Side-chain replacements in a minibinder against urease accessory protein UreE

The target was the urease accessory protein UreE from Alphaproteobacteria, possibly a single domain of it.

Target sequence: MLKIDHIIGSVSDAALHDRIHDLEHAHAVDFLLLPRQDLSRRRFRSSSEKGCDIAISLARDEQLFDGAVLMLDQHNALVVKVEAEDWLRLTPRDQSSALQVGFHAGNLHWRVRFDGDDLLVAVERELQSYTDRIDTLIKDGSVKAQFERGAVNG

Starting minibinder sequence: MEEKMSEEEREELGELLAKFYAFMIKNYKLTPLERKFLIGFLFGLYELAEDGGPKEAIKHAKEIYEYSKEAKNQ

Structure prediction before any mutation:
Amino acid sequence: MLKIDHIIGSVSDAALHDRIHDLEHAHAVDFLLLPRQDLSRRRFRSSSEKGCDIAISLARDEQLFDGAVLMLDQHNALVVKVEAEDWLRLTPRDQSSALQVGFHAGNLHWRVRFDGDDLLVAVERELQSYTDRIDTLIKDGSVKAQFERGAVNG
Amino acid sequence: MEEKMSEEEREELGELLAKFYAFMIKNYKLTPLERKFLIGFLFGLYELAEDGGPKEAIKHAKEIYEYSKEAKNQ
């Protein structure tokens, strides 16, 4: 079990970039894959992509982020990788439709973002469970729904 | 089990929703459609609270407000 009690730095740091790049070419970079909501956790246990058992115990002044370097030696690195998030893009036809979709999203406490005339709903469960709740609006053309798989960091 | 919203919960939720609304209007360039969605969203959360879910509504209002602040800073 690898115990991690601090963050060494970022893959973007000039001091670390070349070392991580070299290790990546040697297939010596392992990843701790985390959903975005887990970045605020400071004490937990998980497994790396290569199967290493990892115990995280960070101080209150540290927070995990995409690209955080957790372990780095001459031969290996462990880097945080944030899971790509899936989104449901909703495009309401008019203001009345936007109000109705908004009501459902709020009443069902969906996590949302705004993008121009579109709304993005984080798909944290089975996609059908979201589209079923607004099925009538989709079928009558009041809202267009488009699934967007794997939006990185976003 | 349904639970009516307490006076304290009503004040907390109202303040949270107002802060969330003000933050979104100030920091996002919302189109007319997005503004209508936001209004609906706030109404939906409030109705969840009135229909027996005040703790869940307050929890989600806090979470989406913090998430929206985090998303803006990226």

Nothing here was measured: every structure and every effect on binding was a computed prediction.

1. The replacement G40E, in helix 2 of the binder, made predicted binding far weaker than that of the starting design, which remained the incumbent, or best design so far. G40 had only grazed target L99, G102 and F103, and the mutant could not be placed reliably on the target. Glycine has no side chain, so it probably allowed a close approach of two helices that left no room for a charged glutamate.

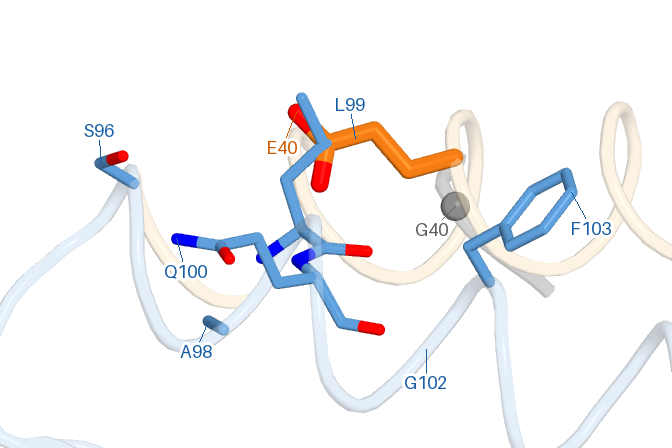
G40E overlaid on the earlier design's pose near target L99, G102 and F103, with the old residue in gray, the new side chain in orange and target residues in blue. Dashes in these pictures mark polar contacts in a single prediction; only those that persist from model to model count as bonds in the text.

2. With A71D, in binder helix 3, predicted binding was essentially unchanged, and the incumbent stayed. A71 had hardly reached target R113, whereas D71 formed a salt bridge with it. An added charge pair need not bring a gain, perhaps because its attraction only repays the cost of taking water away from both partners.

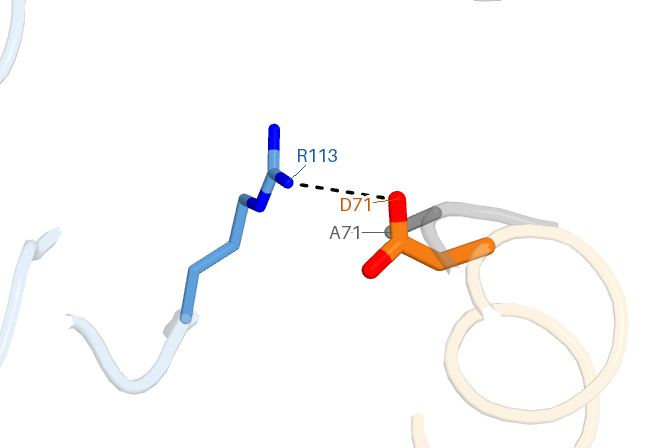
Binder replacement A71D beside target R113.

3. The helix 2 mutant L45Q was predicted to bind far more weakly and was discarded. L45 had rested against target G106, and with glutamine no dependable binding arrangement emerged. A glycine leaves a flat patch on a helix, which a nonpolar leucine probably covered better than a polar amide could.

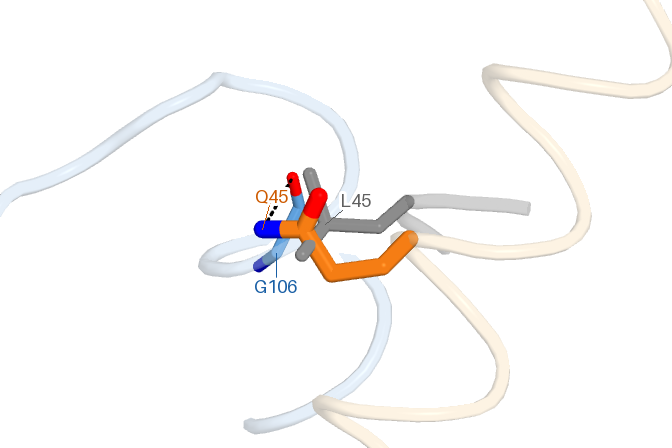
Binder replacement L45Q opposite target G106.

4. F37N, also in helix 2, weakened predicted binding. The incumbent's F37 sat among target A98, V101, F114 and L119, while the mutant's position on the target was uncertain. Those target residues formed a hydrophobic pocket, for which asparagine was presumably both too small and too polar.

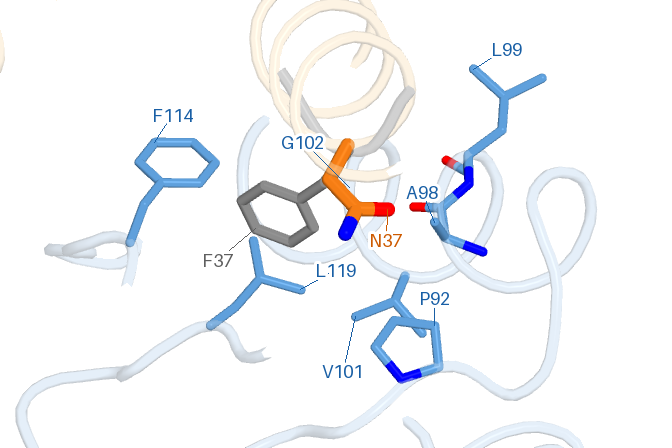
F37N overlaid on the earlier design's pose, among target A98, V101, F114 and L119.

5. For L45M, predicted binding was weaker than the incumbent's. Leucine's contact with target G106 gave way to a complex too uncertain to interpret. Methionine kept the site nonpolar and cost less than glutamine had, which suggested that hydrophobicity mattered here, but that leucine's compact, branched shape mattered as well.

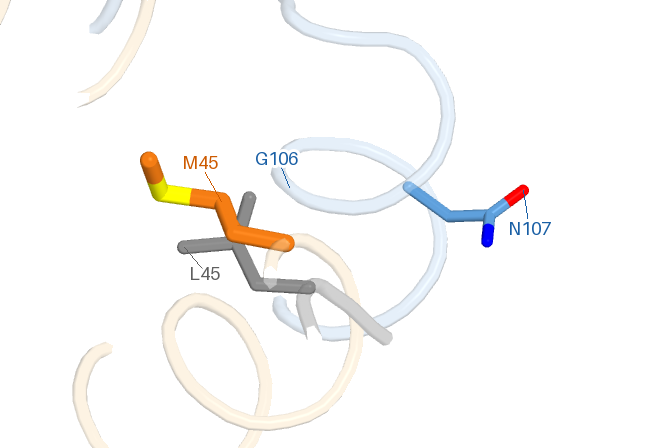
Binder replacement L45M near target G106 and N107.

6. The replacement F37Y gave weaker predicted binding, so phenylalanine stayed. No trustworthy placement was found to compare with the fit of F37 against target A98, V101, F114 and L119. Tyrosine differs only by a hydroxyl, which may have crowded this pocket or been buried without a hydrogen-bond partner.

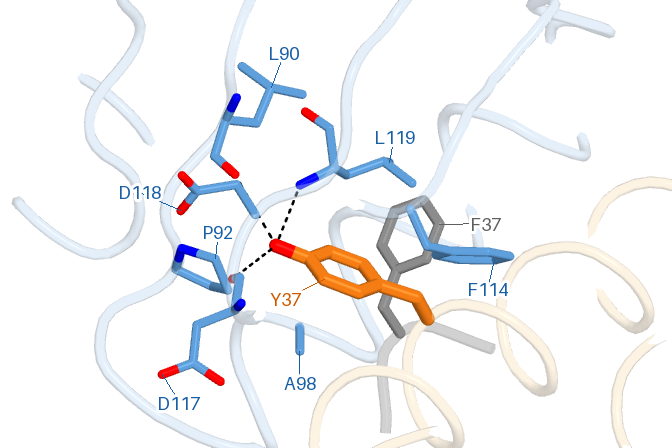
Binder replacement F37Y with target L90, P92, A98, F114 and L119.

7. F41E, in the middle of helix 2, caused a large drop in predicted binding. F41 had laid its ring against target A105, G106 and V112, and its backbone had hydrogen-bonded to that of target G102. The mutant had no well-defined binding mode. Removing a broad nonpolar surface and putting a charge on this uncharged patch were both likely penalties.

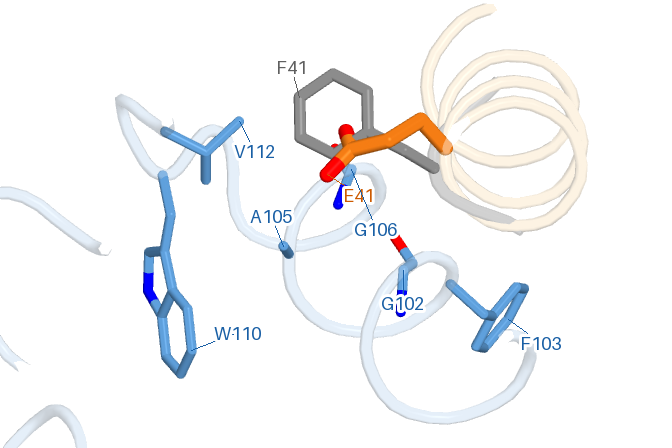
Binder replacement F41E facing target G102, A105, G106 and V112.

8. Y67E, in helix 3, strengthened predicted binding, and this mutant became the incumbent. Y67 had leaned on target R111 and R113 and hydrogen-bonded to both. E67 still lay against R111 and now formed a salt bridge with it. A negative charge apparently suited this basic patch, although the neutral result with binder A71D suggested that its placement mattered.

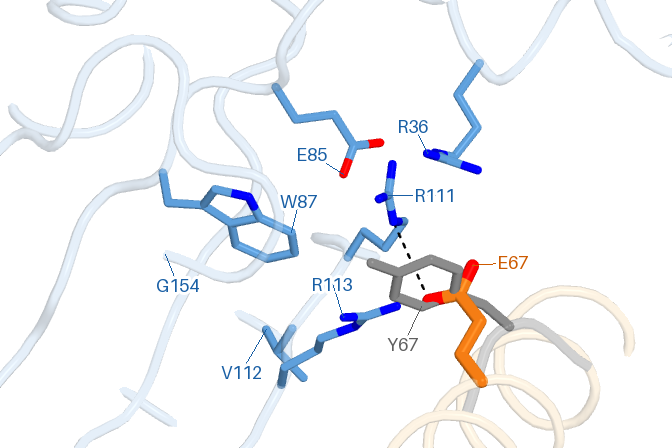
Binder replacement Y67E with target R111, V112, R113 and their surroundings.

9. When E67I was made in the new incumbent, predicted binding became weaker, and glutamate was retained. Isoleucine preserved the contact with target R111 but could not form the salt bridge. In this background, the charge pair seemed to supply something that nonpolar contact alone did not.

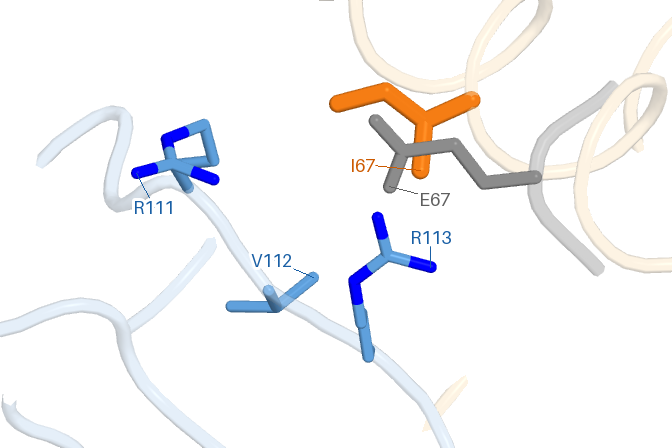
Binder replacement E67I beside target R111, V112 and R113.

10. The helix 3 mutant I64Q showed stronger predicted binding and took over as incumbent, carrying E67 with it. Like isoleucine, Q64 lay against target R111, but it also hydrogen-bonded to the backbone of target V112. Elsewhere, binder K36 gained contact with target A98. An exposed strand backbone offers polar groups that a hydrocarbon cannot satisfy, which plausibly explained the advantage of an amide.

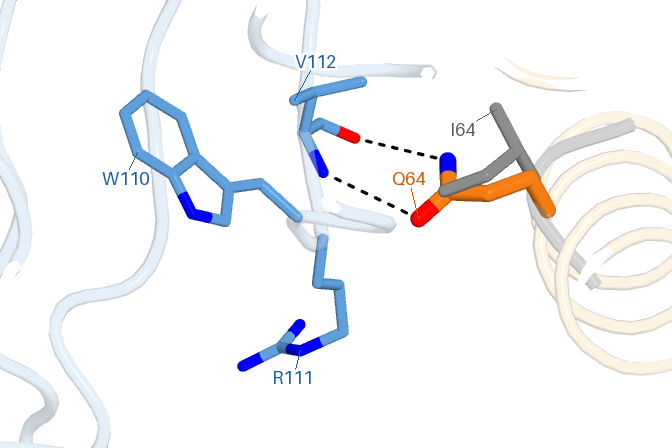
Binder replacement I64Q alongside target W110, R111 and V112.

11. H60D, one turn earlier in helix 3, left predicted binding far weaker. H60 had touched target H109 and hydrogen-bonded to the backbones of target H109 and W110. D60 still touched H109 but lost those bonds, and binder Q64 lost its contact with target R111. Aspartate is shorter than histidine and normally cannot donate a side-chain hydrogen bond, so it was probably a poor match for this loop.

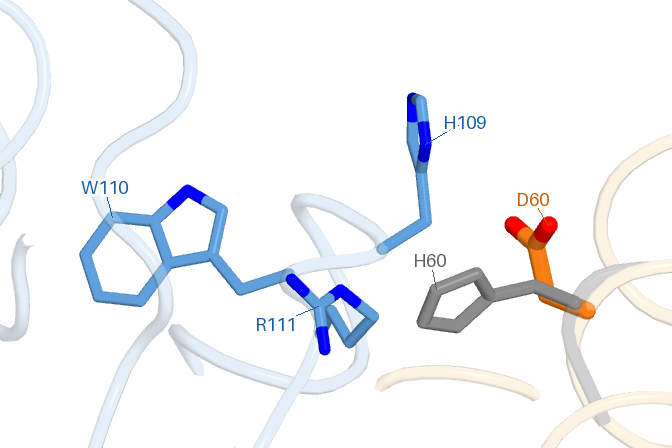
Binder replacement H60D at the target loop containing H109, W110 and R111.

12. With F41Y, predicted binding grew stronger, and the replacement joined Q64 and E67 in the incumbent. Y41 kept the backbone bond to target G102 and the packing against A105, G106 and V112, while adding a hydrogen bond to the backbone of target W110. The likely benefit was a polar bond gained without giving up the ring. Other contacts shifted too: binder L30, T31 and F37 gained packing against target F114, D117 and G102, respectively, while binder L33 lost target D117 and binder E34 lost both its packing and its hydrogen bond with target G116.

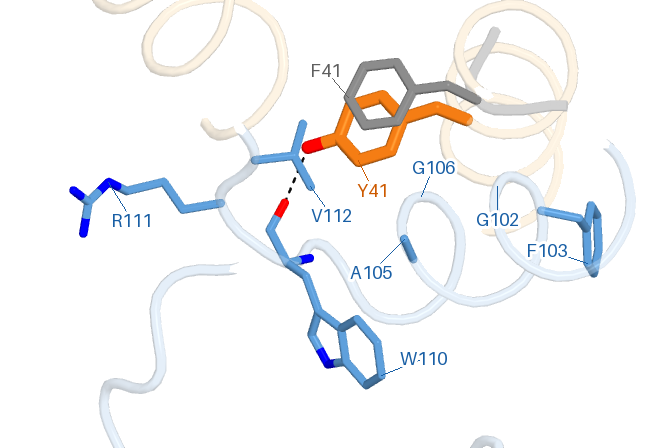
Binder replacement F41Y among target G102, A105, G106, W110 and V112.

13. L38Y, in helix 2, sharply weakened predicted binding. Both leucine and tyrosine contacted target F114, but in the mutant binder L30 parted from F114 and binder T31 no longer pressed against target D117. The bulkier ring may have pushed the neighboring binder loop away, so that a contact preserved at the replaced position concealed damage around it.

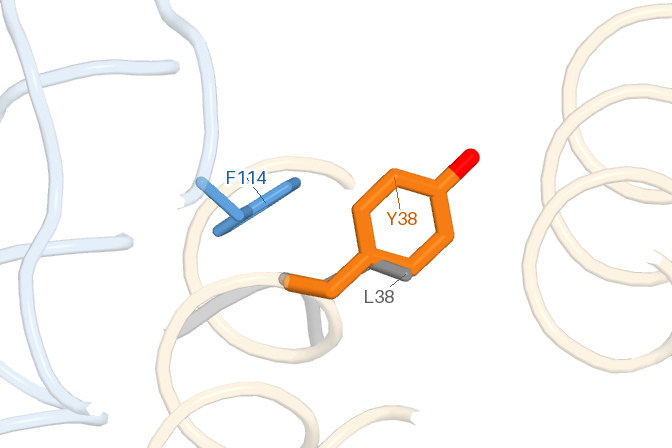
Binder replacement L38Y against target F114.

14. A double mutant combined E34Q in helix 2 with E67A in helix 3. Its predicted binding was stronger, and it became the incumbent. Q34 kept glutamate's contacts with target F114, D117 and L119 and added hydrogen bonds to the backbones of target G116 and D118. A67 made no lasting target contact, whereas E67 had by then formed salt bridges with both R111 and R113. A neutral hydrogen-bond donor may have suited the acidic target loop well enough to outweigh that loss, but neither replacement was tested alone, so neither could be given the credit.

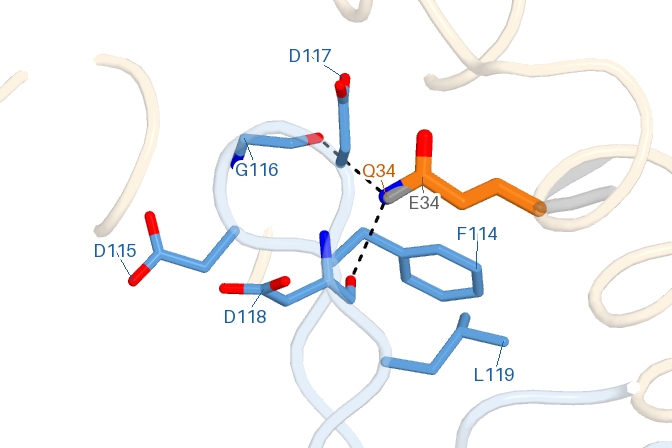
Binder replacement E34Q beside target F114, G116, D117, D118 and L119.

15. Pairing Y41L in helix 2 with E56K in helix 3 made predicted binding far weaker. L41 retained the contacts with target G102, A105, G106 and V112 but lost the hydrogen bond to W110. K56 touched target H109, as glutamate had. Binder G40 gained a backbone bond to target F103, while binder L33 and F37 lost target A98 and A105, respectively. Losing the tyrosine was a plausible cause, but its effect could not be separated from that of the charge reversal.

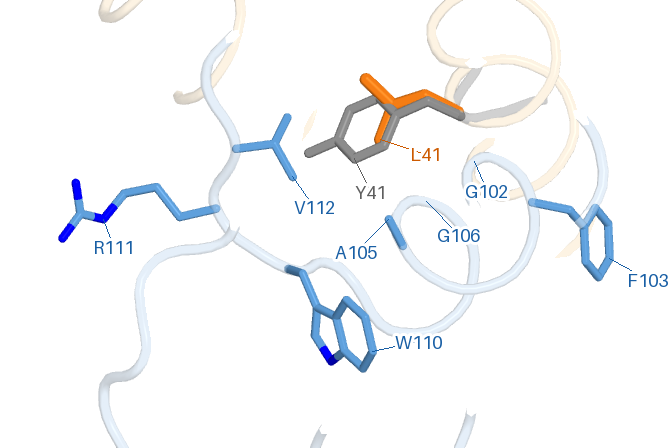
Binder replacement Y41L with target G102, A105, G106, W110 and V112.

16. The single replacement Y41Q led to weaker predicted binding. Q41 kept only the backbone bond to target G102, losing the packing against A105, G106 and V112 and the bond to W110. Binder Y28 also lost target F114, and contacts around target D117 rearranged. Glutamine can form hydrogen bonds, but it seemingly lacked the reach and flat surface that let tyrosine bond and pack at once.

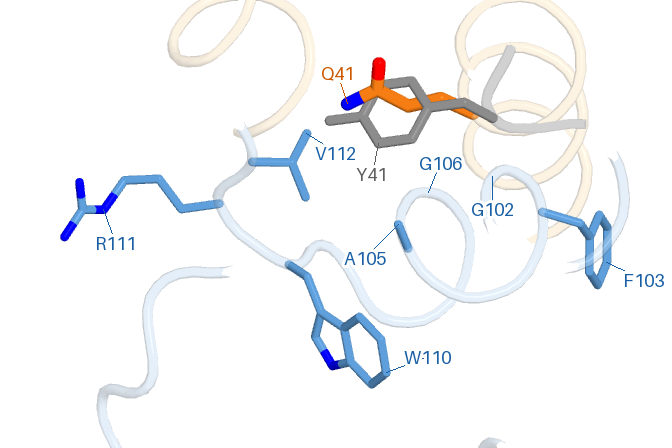
Binder replacement Y41Q near target G102, A105, G106, W110 and V112.

17. The F37M mutant was predicted to bind more weakly than the incumbent. F37 had contacted target V101, G102, A105, V112, F114 and L119. Methionine kept V101 and L119 but otherwise shifted to target P92, A98 and D118. Binder L33 and K36 gained contacts, while binder Y28 lost target F114 and binder Q34 lost target L119. Together with F37N and F37Y, this suggested a pocket best filled by a rigid, wholly nonpolar ring.

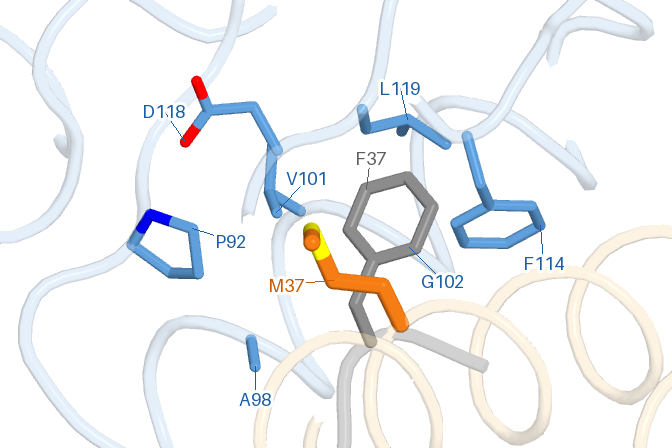
Binder replacement F37M among target P92, A98, V101, F114, D118 and L119.

18. Q34I weakened predicted binding, and glutamine stayed. Isoleucine lay against target F114, G116, D117 and D118, but its side chain could not reproduce the hydrogen bonds to the G116 and D118 backbones. Binder T31 and L33 picked up interactions, while binder Y28 and L30 lost target F114 and binder F37 lost target G102. This target loop appeared to favor an amide over packing alone.

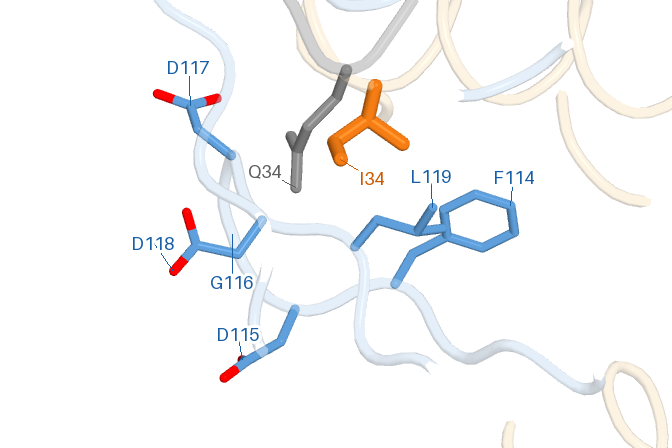
Binder replacement Q34I along the target segment from F114 to L119.

19. With M24R, in helix 1, predicted binding was far weaker. Arginine still touched target F114, as methionine had, and binder Q64 regained contact with target R111. However, binder Y28, L33 and Q34 lost target F114, A98 and L119, respectively. A charge introduced into the hydrophobic cluster around F114 probably unsettled that end of the interface.

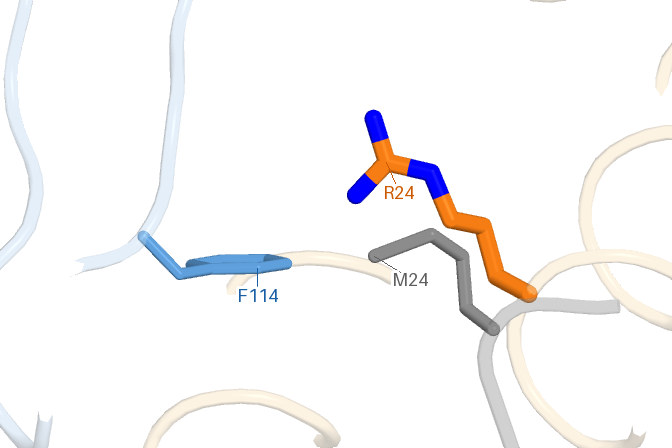
Binder replacement M24R next to target F114.

The best design overall was mutant 14, which differed from the start by E34Q, F41Y, I64Q and Y67A. Its predicted binding was far stronger than the starting design's, and its interface was modelled with confidence.

Final minibinder sequence: MEEKMSEEEREELGELLAKFYAFMIKNYKLTPLQRKFLIGYLFGLYELAEDGGPKEAIKHAKEQYEASKEAKNQ

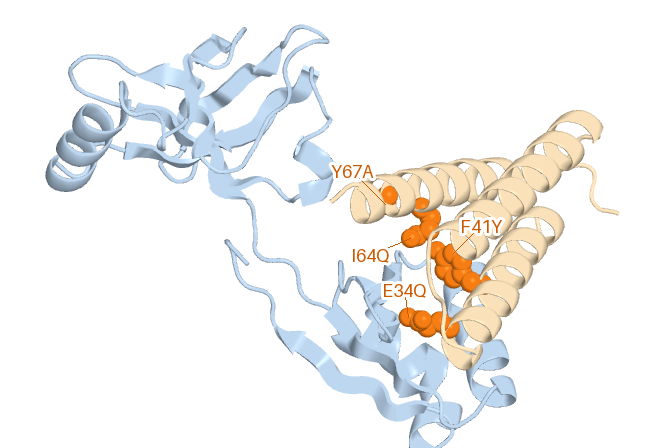
The whole final complex, with the target in pale blue, the binder in pale orange and the side chains that differ from the start as orange spheres.

Against this target, the predictions favored a closely fitted, largely nonpolar face on binder helix 2. Phenylalanine was preferred at position 37, in the pocket lined by target V101, F114 and L119. Tyrosine was preferred at 41, where it covered target A105, G106 and V112 and bonded to the W110 backbone. Glycine at 40 and leucine at 45 suited the approach to the target helix, while binder M24, Y28, L30 and L38 surrounded target F114.

Around that core, the predictions favored side chains that hydrogen-bonded to the target's backbone: glutamine at binder position 34 for target G116 and D118, histidine at 60 for target H109 and W110, and glutamine at 64 for target V112. Salt bridges to the target's arginines were less dependable. Glutamate at 67 helped but was absent from the best design, and aspartate at 71 made no clear difference.

The predictions argued against charged replacements at binder positions 24, 40, 41 and 60, a bulky ring at 38, polar or more flexible substitutes at 37 and 45, and trading a hydrogen bond to the target's backbone for packing alone.